# A nanobody against a clostridial bis(5'-nucleosyl)-tetraphosphatase

This site on the asymmetrical bis(5'-nucleosyl)-tetraphosphatase from Clostridia poses a mixed chemical problem. Aromatic rings lie among acidic and basic side chains and exposed backbone groups, so a binder has to cover greasy surface while satisfying the polar groups beside it. All structures and binding effects described here are computed predictions, not measurements.

Target: MKYEISCGGVVFTRIEGKILYVIIKSLEGYYGFPKGHMEGNETEEQTALREIFEETGLKVKLLPGFKTIVEYPLPKKEGVTKRVIYFAAEYENQEITYQKEELHGVYLMTYEEAMDVFQFENNRRVLKKVNEFINNIKY

Starting nanobody: EVQLVESGGGLVQPGGSLTLSCAASGFTFSTYYMAWYRQAPGKKRELVAFINNGGRKRYMDSVKGRFTISRDNAKNSVYLQMNSLRAEDTAVYYCAAVDPSSEKISWGQGTLVTVSS

Modelled complex:
Amino acid sequence: MKYEISCGGVVFTRIEGKILYVIIKSLEGYYGFPKGHMEGNETEEQTALREIFEETGLKVKLLPGFKTIVEYPLPKKEGVTKRVIYFAAEYENQEITYQKEELHGVYLMTYEEAMDVFQFENNRRVLKKVNEFINNIKY
Amino acid sequence: EVQLVESGGGLVQPGGSLTLSCAASGFTFSTYYMAWYRQAPGKKRELVAFINNGGRKRYMDSVKGRFTISRDNAKNSVYLQMNSLRAEDTAVYYCAAVDPSSEKISWGQGTLVTVSS
């Protein structure tokens, strides 16, 4: 079994006590989370931090104790399973920057707004897990 | 192999209507999400309408209330009903099949819609 591994995160911030999530919109029009392939000798965490910064300009802190994994077969790569590892990641007091040639946009959304715009069920499942995790440790 | 064949494009006057059809083969149609994209000259391809495997529909803002996406799983077909057409709707329209697990997009060859007086 071969794996193609990407790492990223569900990035959030708190503004006046309200949790807002950082949601990217791909050039193809799909909403999701920042993520990308592991490079060189990176750890999963190092990959997630790098990809989040590259896509959103944000320097984040990964929350200890949370990691979730989404796997699916790649239909055009026989015997290869795609694995996407997501962390929960918090930032404060930073402006989002992104490259318009790579992304349609990057948005701050409430949980409800993000759940409404996601087209892929895996993104809803991942966000739900993160939202439950961060609300349990906050309160 | 995913195959998508669009039909129904053509020349229409502003305020008119067209129905685009897309016949699909080479995959399990009922498990895929389906979409219509369009590309006007000099612009990037943009998502126009989307329908998941359970029938949930999404539209770009500029076409809401004018366009309706639908699918017929028995005929392996997806449709785009376009009403109240405007000049800005002029574009090549592409049928797309989206694998919900891998998020990979397969494209048709496109059908031209021209809205002109």

Numbering runs sequentially along each chain and follows no antibody scheme. In the starting model, CDR3 lies across the target's Y72, F120, E28 and Y30, and CDR1 also meets F120. CDR2 faces the target's D116 to Q119 stretch and Y30, while the binder's framework Y37 hydrogen-bonds to target Y30 and the E28 backbone. Each variant is compared with the working design, meaning the best one up to that point.

## Around the target's aromatic rings

S102T adds a methyl group to a CDR3 serine that rests against target Y72. With it introduced, predicted affinity falls. The variant cannot be placed reliably on the target, so limited room at this position is only an inference.

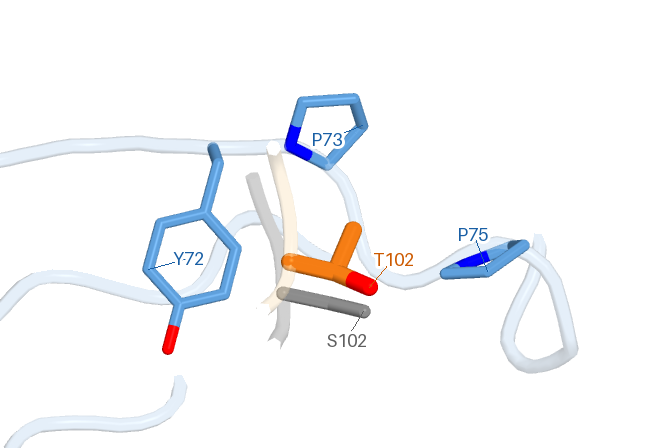
S102T near target Y72, P73 and P75, with the old side chain in gray, the new one in orange and target residues in blue. Only one of the repeated predictions is pictured each time, with dashes for its possible hydrogen bonds; the text counts only contacts that most of the models share.

Y33D puts an acid in place of the CDR1 tyrosine that lies against target F120. For this variant, the interface is predicted to bind far worse. No dependable bound arrangement emerges, plausibly because a short polar group cannot cover a phenyl ring as tyrosine does.

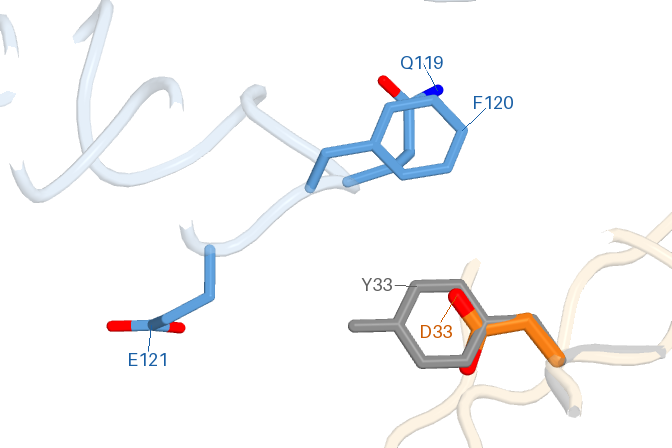
Y33D laid onto the earlier design's pose, with target Q119, F120 and E121.

S102F replaces the serine beside target Y72 with an aromatic ring. The computed consequence for complex formation is a large loss. Its placement is uncertain too, but threonine hurting and phenylalanine hurting more suggests a space suited to a small residue.

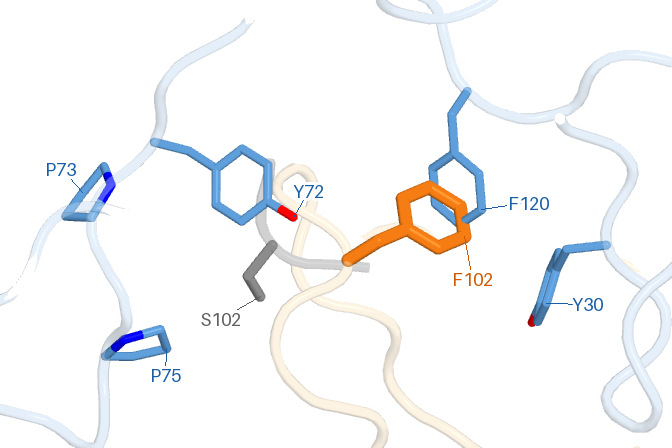
S102F laid onto the earlier design's pose, with target Y30, Y72, P73, P75 and F120.

S101T alters the neighboring CDR3 serine, which also touches target Y72. The binder's modelled grip tightens, and S101T joins the working design. Threonine keeps the same partner, and its methyl group may cover more of the ring or steady the loop.

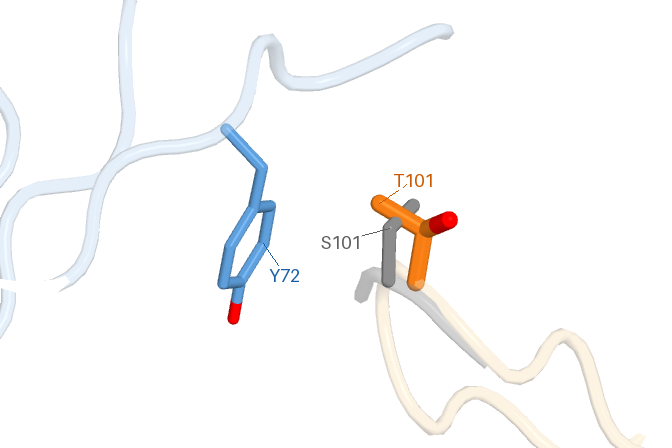
S101T beside target Y72.

## The CDR2 face

R56Y removes a CDR2 arginine that, in the working design, forms a salt bridge with target D116 and a hydrogen bond to its backbone, while sitting near the like-charged target R124. With tyrosine introduced, predicted affinity falls sharply. The model finds no convincing complex. Pairing with the aspartate probably outweighs any repulsion from the nearby arginine.

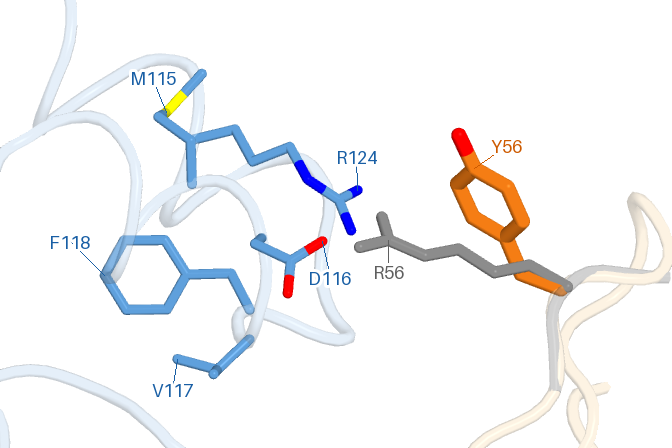
R56Y laid onto the earlier design's pose, with target M115, D116, V117, F118 and R124.

F50M exchanges the CDR2 ring that sits against target Y30 and Q119 for a flexible hydrophobic chain. This interface is expected to bind far worse. Its geometry is unresolved, but the result suggests that the position needs a flat, rigid surface as well as hydrophobicity.

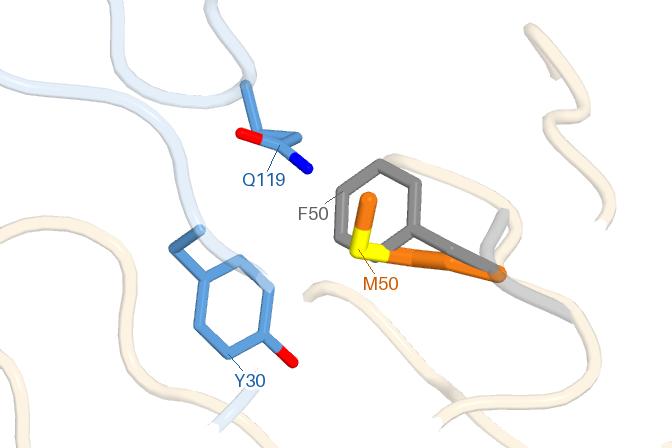
F50M laid onto the earlier design's pose, with target Y30 and Q119.

## Where CDR3 meets target F120

E103S shortens and neutralizes a CDR3 glutamate that leans on target F120. The predicted effect on binding is a large loss. There is no trustworthy structure to inspect, though serine may simply be too short to reach the ring.

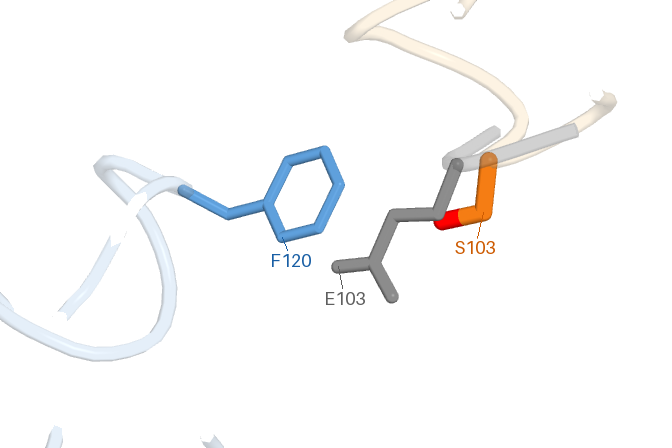
E103S laid onto the earlier design's pose, with target F120.

E103L puts a hydrophobic side chain at that same contact with target F120. The computed grip loosens greatly, and the binder again has no well-defined position. Nonpolar surface alone seems insufficient, so glutamate's unbranched shape, its charge or both may matter.

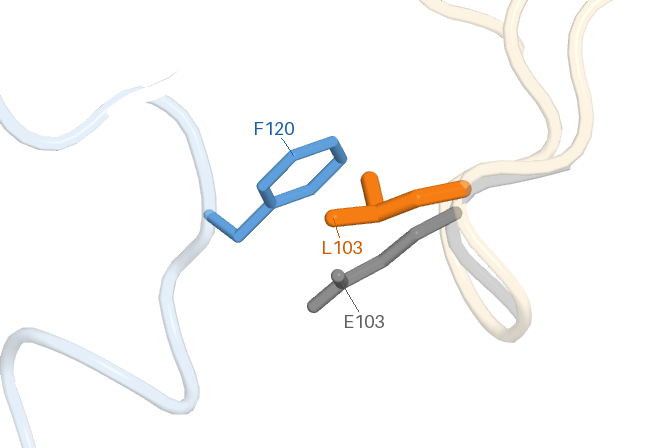
E103L laid onto the earlier design's pose, with target F120.

V98W enlarges a CDR3 valine that also contacts target F120. With tryptophan in place, predicted affinity drops steeply. The docking is unreliable, but crowding is a reasonable guess, since binder Y33 and E103 already gather around the same ring.

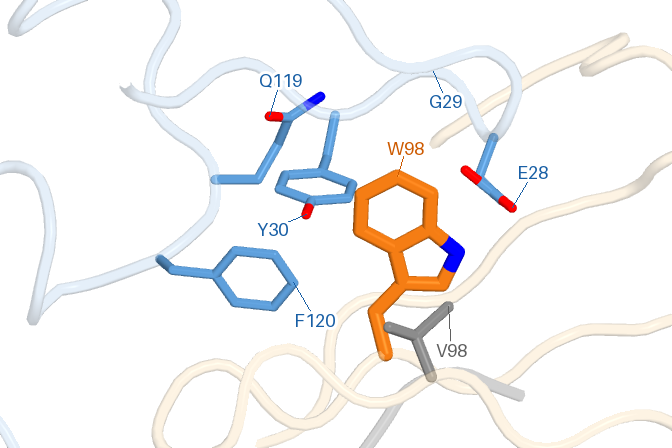
V98W with target E28, G29, Y30, Q119 and F120.

## Along the target's D116 to Q119 stretch

R58Q replaces a CDR2 arginine that hydrogen-bonds to the backbone of target D116. This variant is predicted to bind far better, and R58Q is carried forward alongside S101T. Glutamine hydrogen-bonds to the backbone of target V117 and to target Q119, which it also lies against. An amide can both donate and accept hydrogen bonds, which likely suits this polar stretch. Shedding a positive charge in the region of target R124 may help as well.

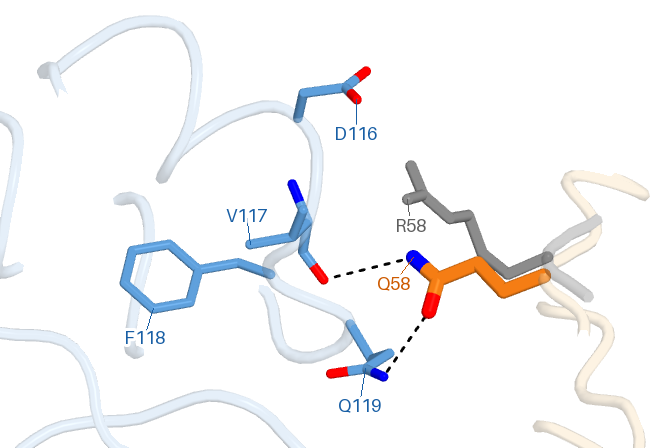
R58Q with target D116, V117, F118 and Q119.

Q58N keeps the amide that engages target V117 and Q119 but shortens its stem by one methylene. The modelled result is a large loss of binding. Asparagine only grazes target D116 and Q119, and the hydrogen bonds are gone. The amide apparently needs glutamine's reach.

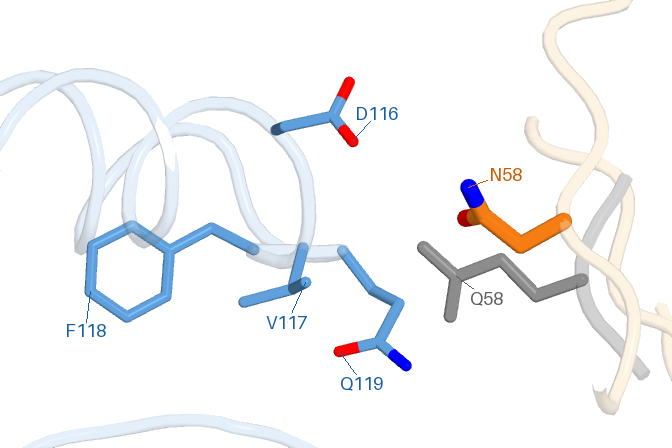
Q58N with target D116, V117, F118 and Q119.

## The rim of target F120 and the nearby helix

E103D keeps the charge of the glutamate against target F120 on a shorter chain. The binder's predicted grip is much weaker. Aspartate loses that contact and merely brushes target Y72 and L74, while binder T101 no longer rests on Y72. Taken with the serine and leucine results, this suggests that the position needs both glutamate's length and its polar end.

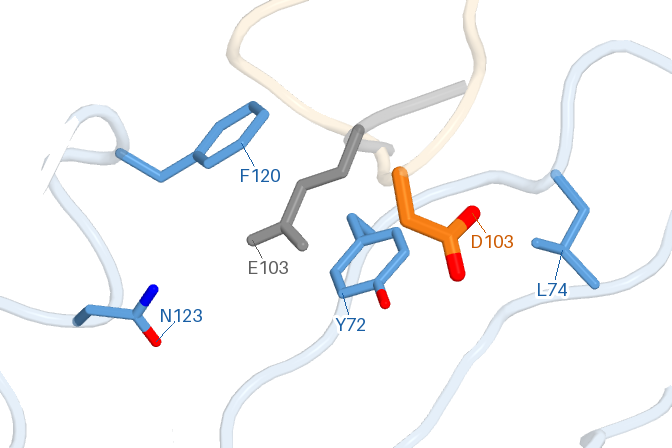
E103D with target Y72, L74, F120 and N123.

Y33N puts a neutral amide in place of the CDR1 tyrosine, which in the working design covers target F120 and hydrogen-bonds to the backbone of target Q119. Computed affinity falls a long way, and no reliable complex is found. Since aspartate and asparagine fare alike, the missing ring is a likelier explanation than charge.

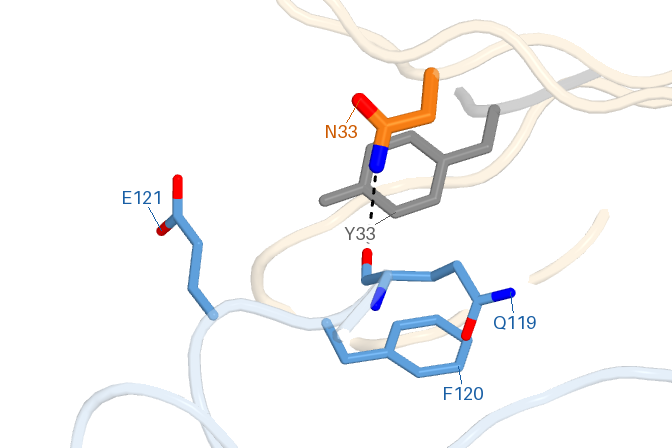
Y33N with target Q119, F120 and E121.

P100E replaces a CDR3 proline that makes only glancing contact with target F120. The interface is predicted to bind worse. Glutamate's contact is just as marginal, so the contacts do not explain the result. Proline may be helping to hold the loop in shape.

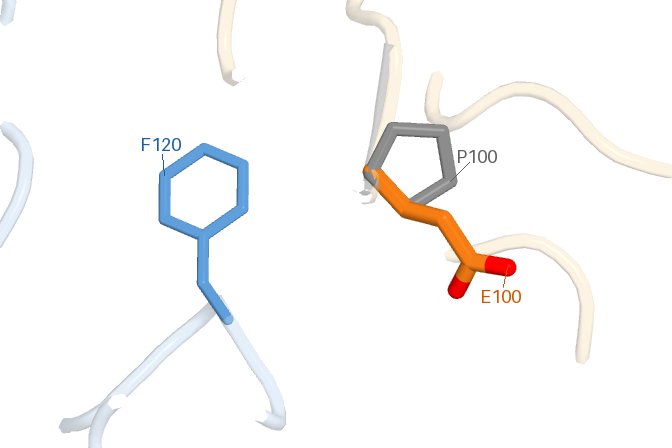
P100E beside target F120.

R56Y comes up again, now with glutamine at binder position 58. The arginine lies against target D116, keeps its salt bridge and backbone hydrogen bond there, and remains near target R124. The predicted consequence is a large loss, with no credible bound arrangement. Seeing this in both backgrounds supports the idea that the charge pair matters.

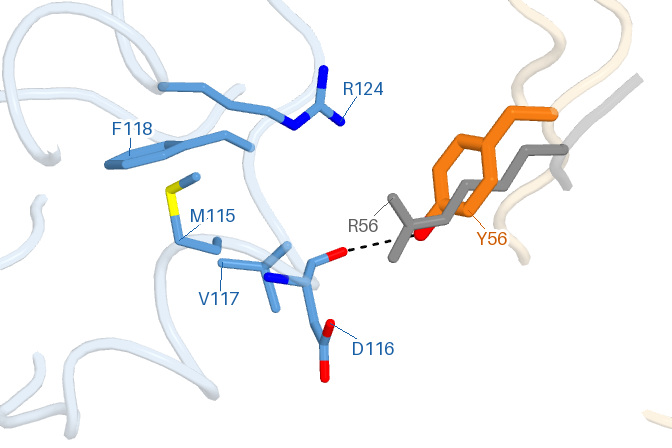
R56Y with target M115, D116, V117, F118 and R124.

## CDR3 and the target's loops

P100L substitutes a larger hydrophobic residue for the proline that skims target F120. The modelled grip loosens greatly. Leucine gains no real contact with the ring, and elsewhere binder Y37 loses its packing against target E28. As with glutamate, losing proline's backbone constraint may be the cause, here perhaps shifting how the binder sits.

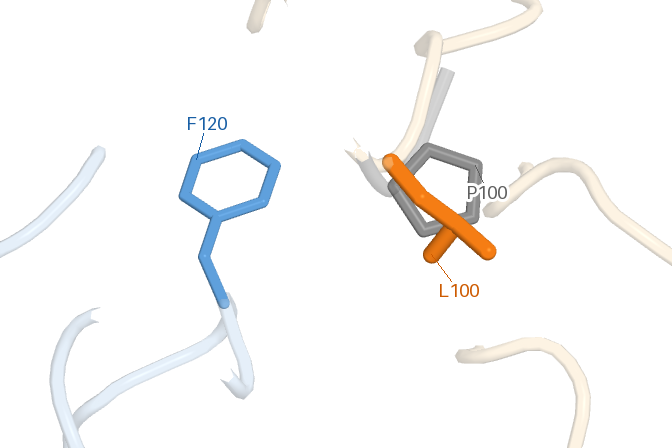
P100L beside target F120.

K104E reverses the charge of a CDR3 lysine that sits close to target K76. With it introduced, predicted affinity rises, and the mutation is kept. Glutamate settles against target P75 and K76. Relief of like-charge repulsion probably allows the closer fit, although no salt bridge appears in the model.

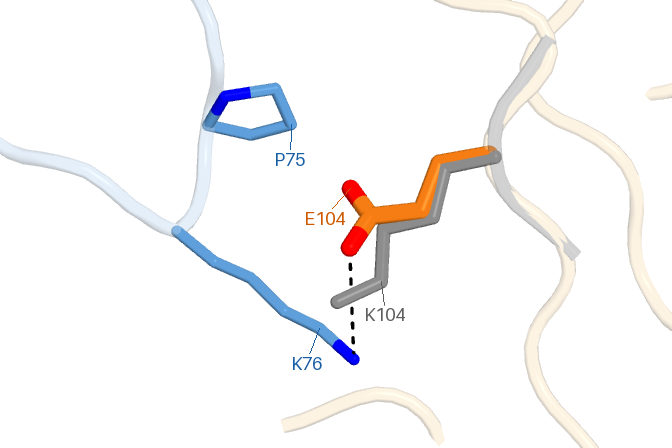
K104E with target P75 and K76.

## The whole interface

The best design of the series carries R58Q+S101T+K104E. It is predicted to bind far better than the starting nanobody, and its interface is modelled with confidence.

Final sequence: EVQLVESGGGLVQPGGSLTLSCAASGFTFSTYYMAWYRQAPGKKRELVAFINNGGRKQYMDSVKGRFTISRDNAKNSVYLQMNSLRAEDTAVYYCAAVDPTSEEISWGQGTLVTVSS

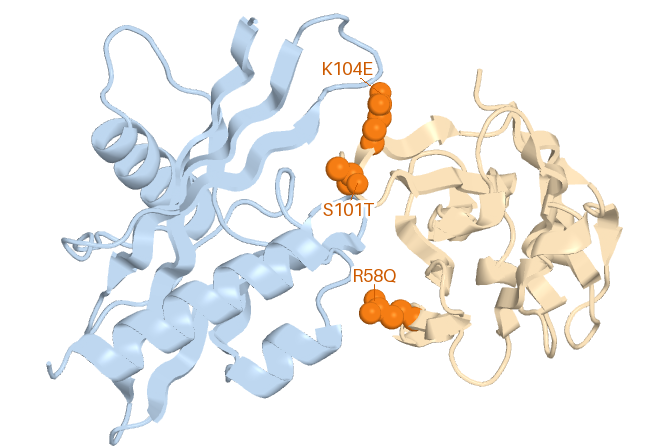
The final complex, with the target in pale blue, the binder in pale orange and the side chains of R58Q+S101T+K104E as orange spheres.

The predictions favor a binder that surrounds target F120 with an aromatic ring at 33, a compact hydrophobic residue at 98 and a full-length glutamate at 103. Against target Y30 and Q119 they favor phenylalanine at 50. Beside target Y72 they prefer threonine at 101 but the smaller serine at 102, with proline at 100 probably shaping the loop. Binder Y37, L47 and I105 cover the target's E28 to Y30 segment, though no variant tests them.

The preferred charge depends on the immediate neighbor: arginine at 56 to pair with target D116, neutral glutamine at 58 to reach the target's V117 backbone and Q119, and glutamate at 104 beside target K76. The changes to avoid, on these predictions, are removing the rings at 33 or 50, adding bulk at 98 or 102, shortening Q58 or E103, making 103 purely hydrophobic, replacing R56 or P100, and facing target K76 with another positive charge.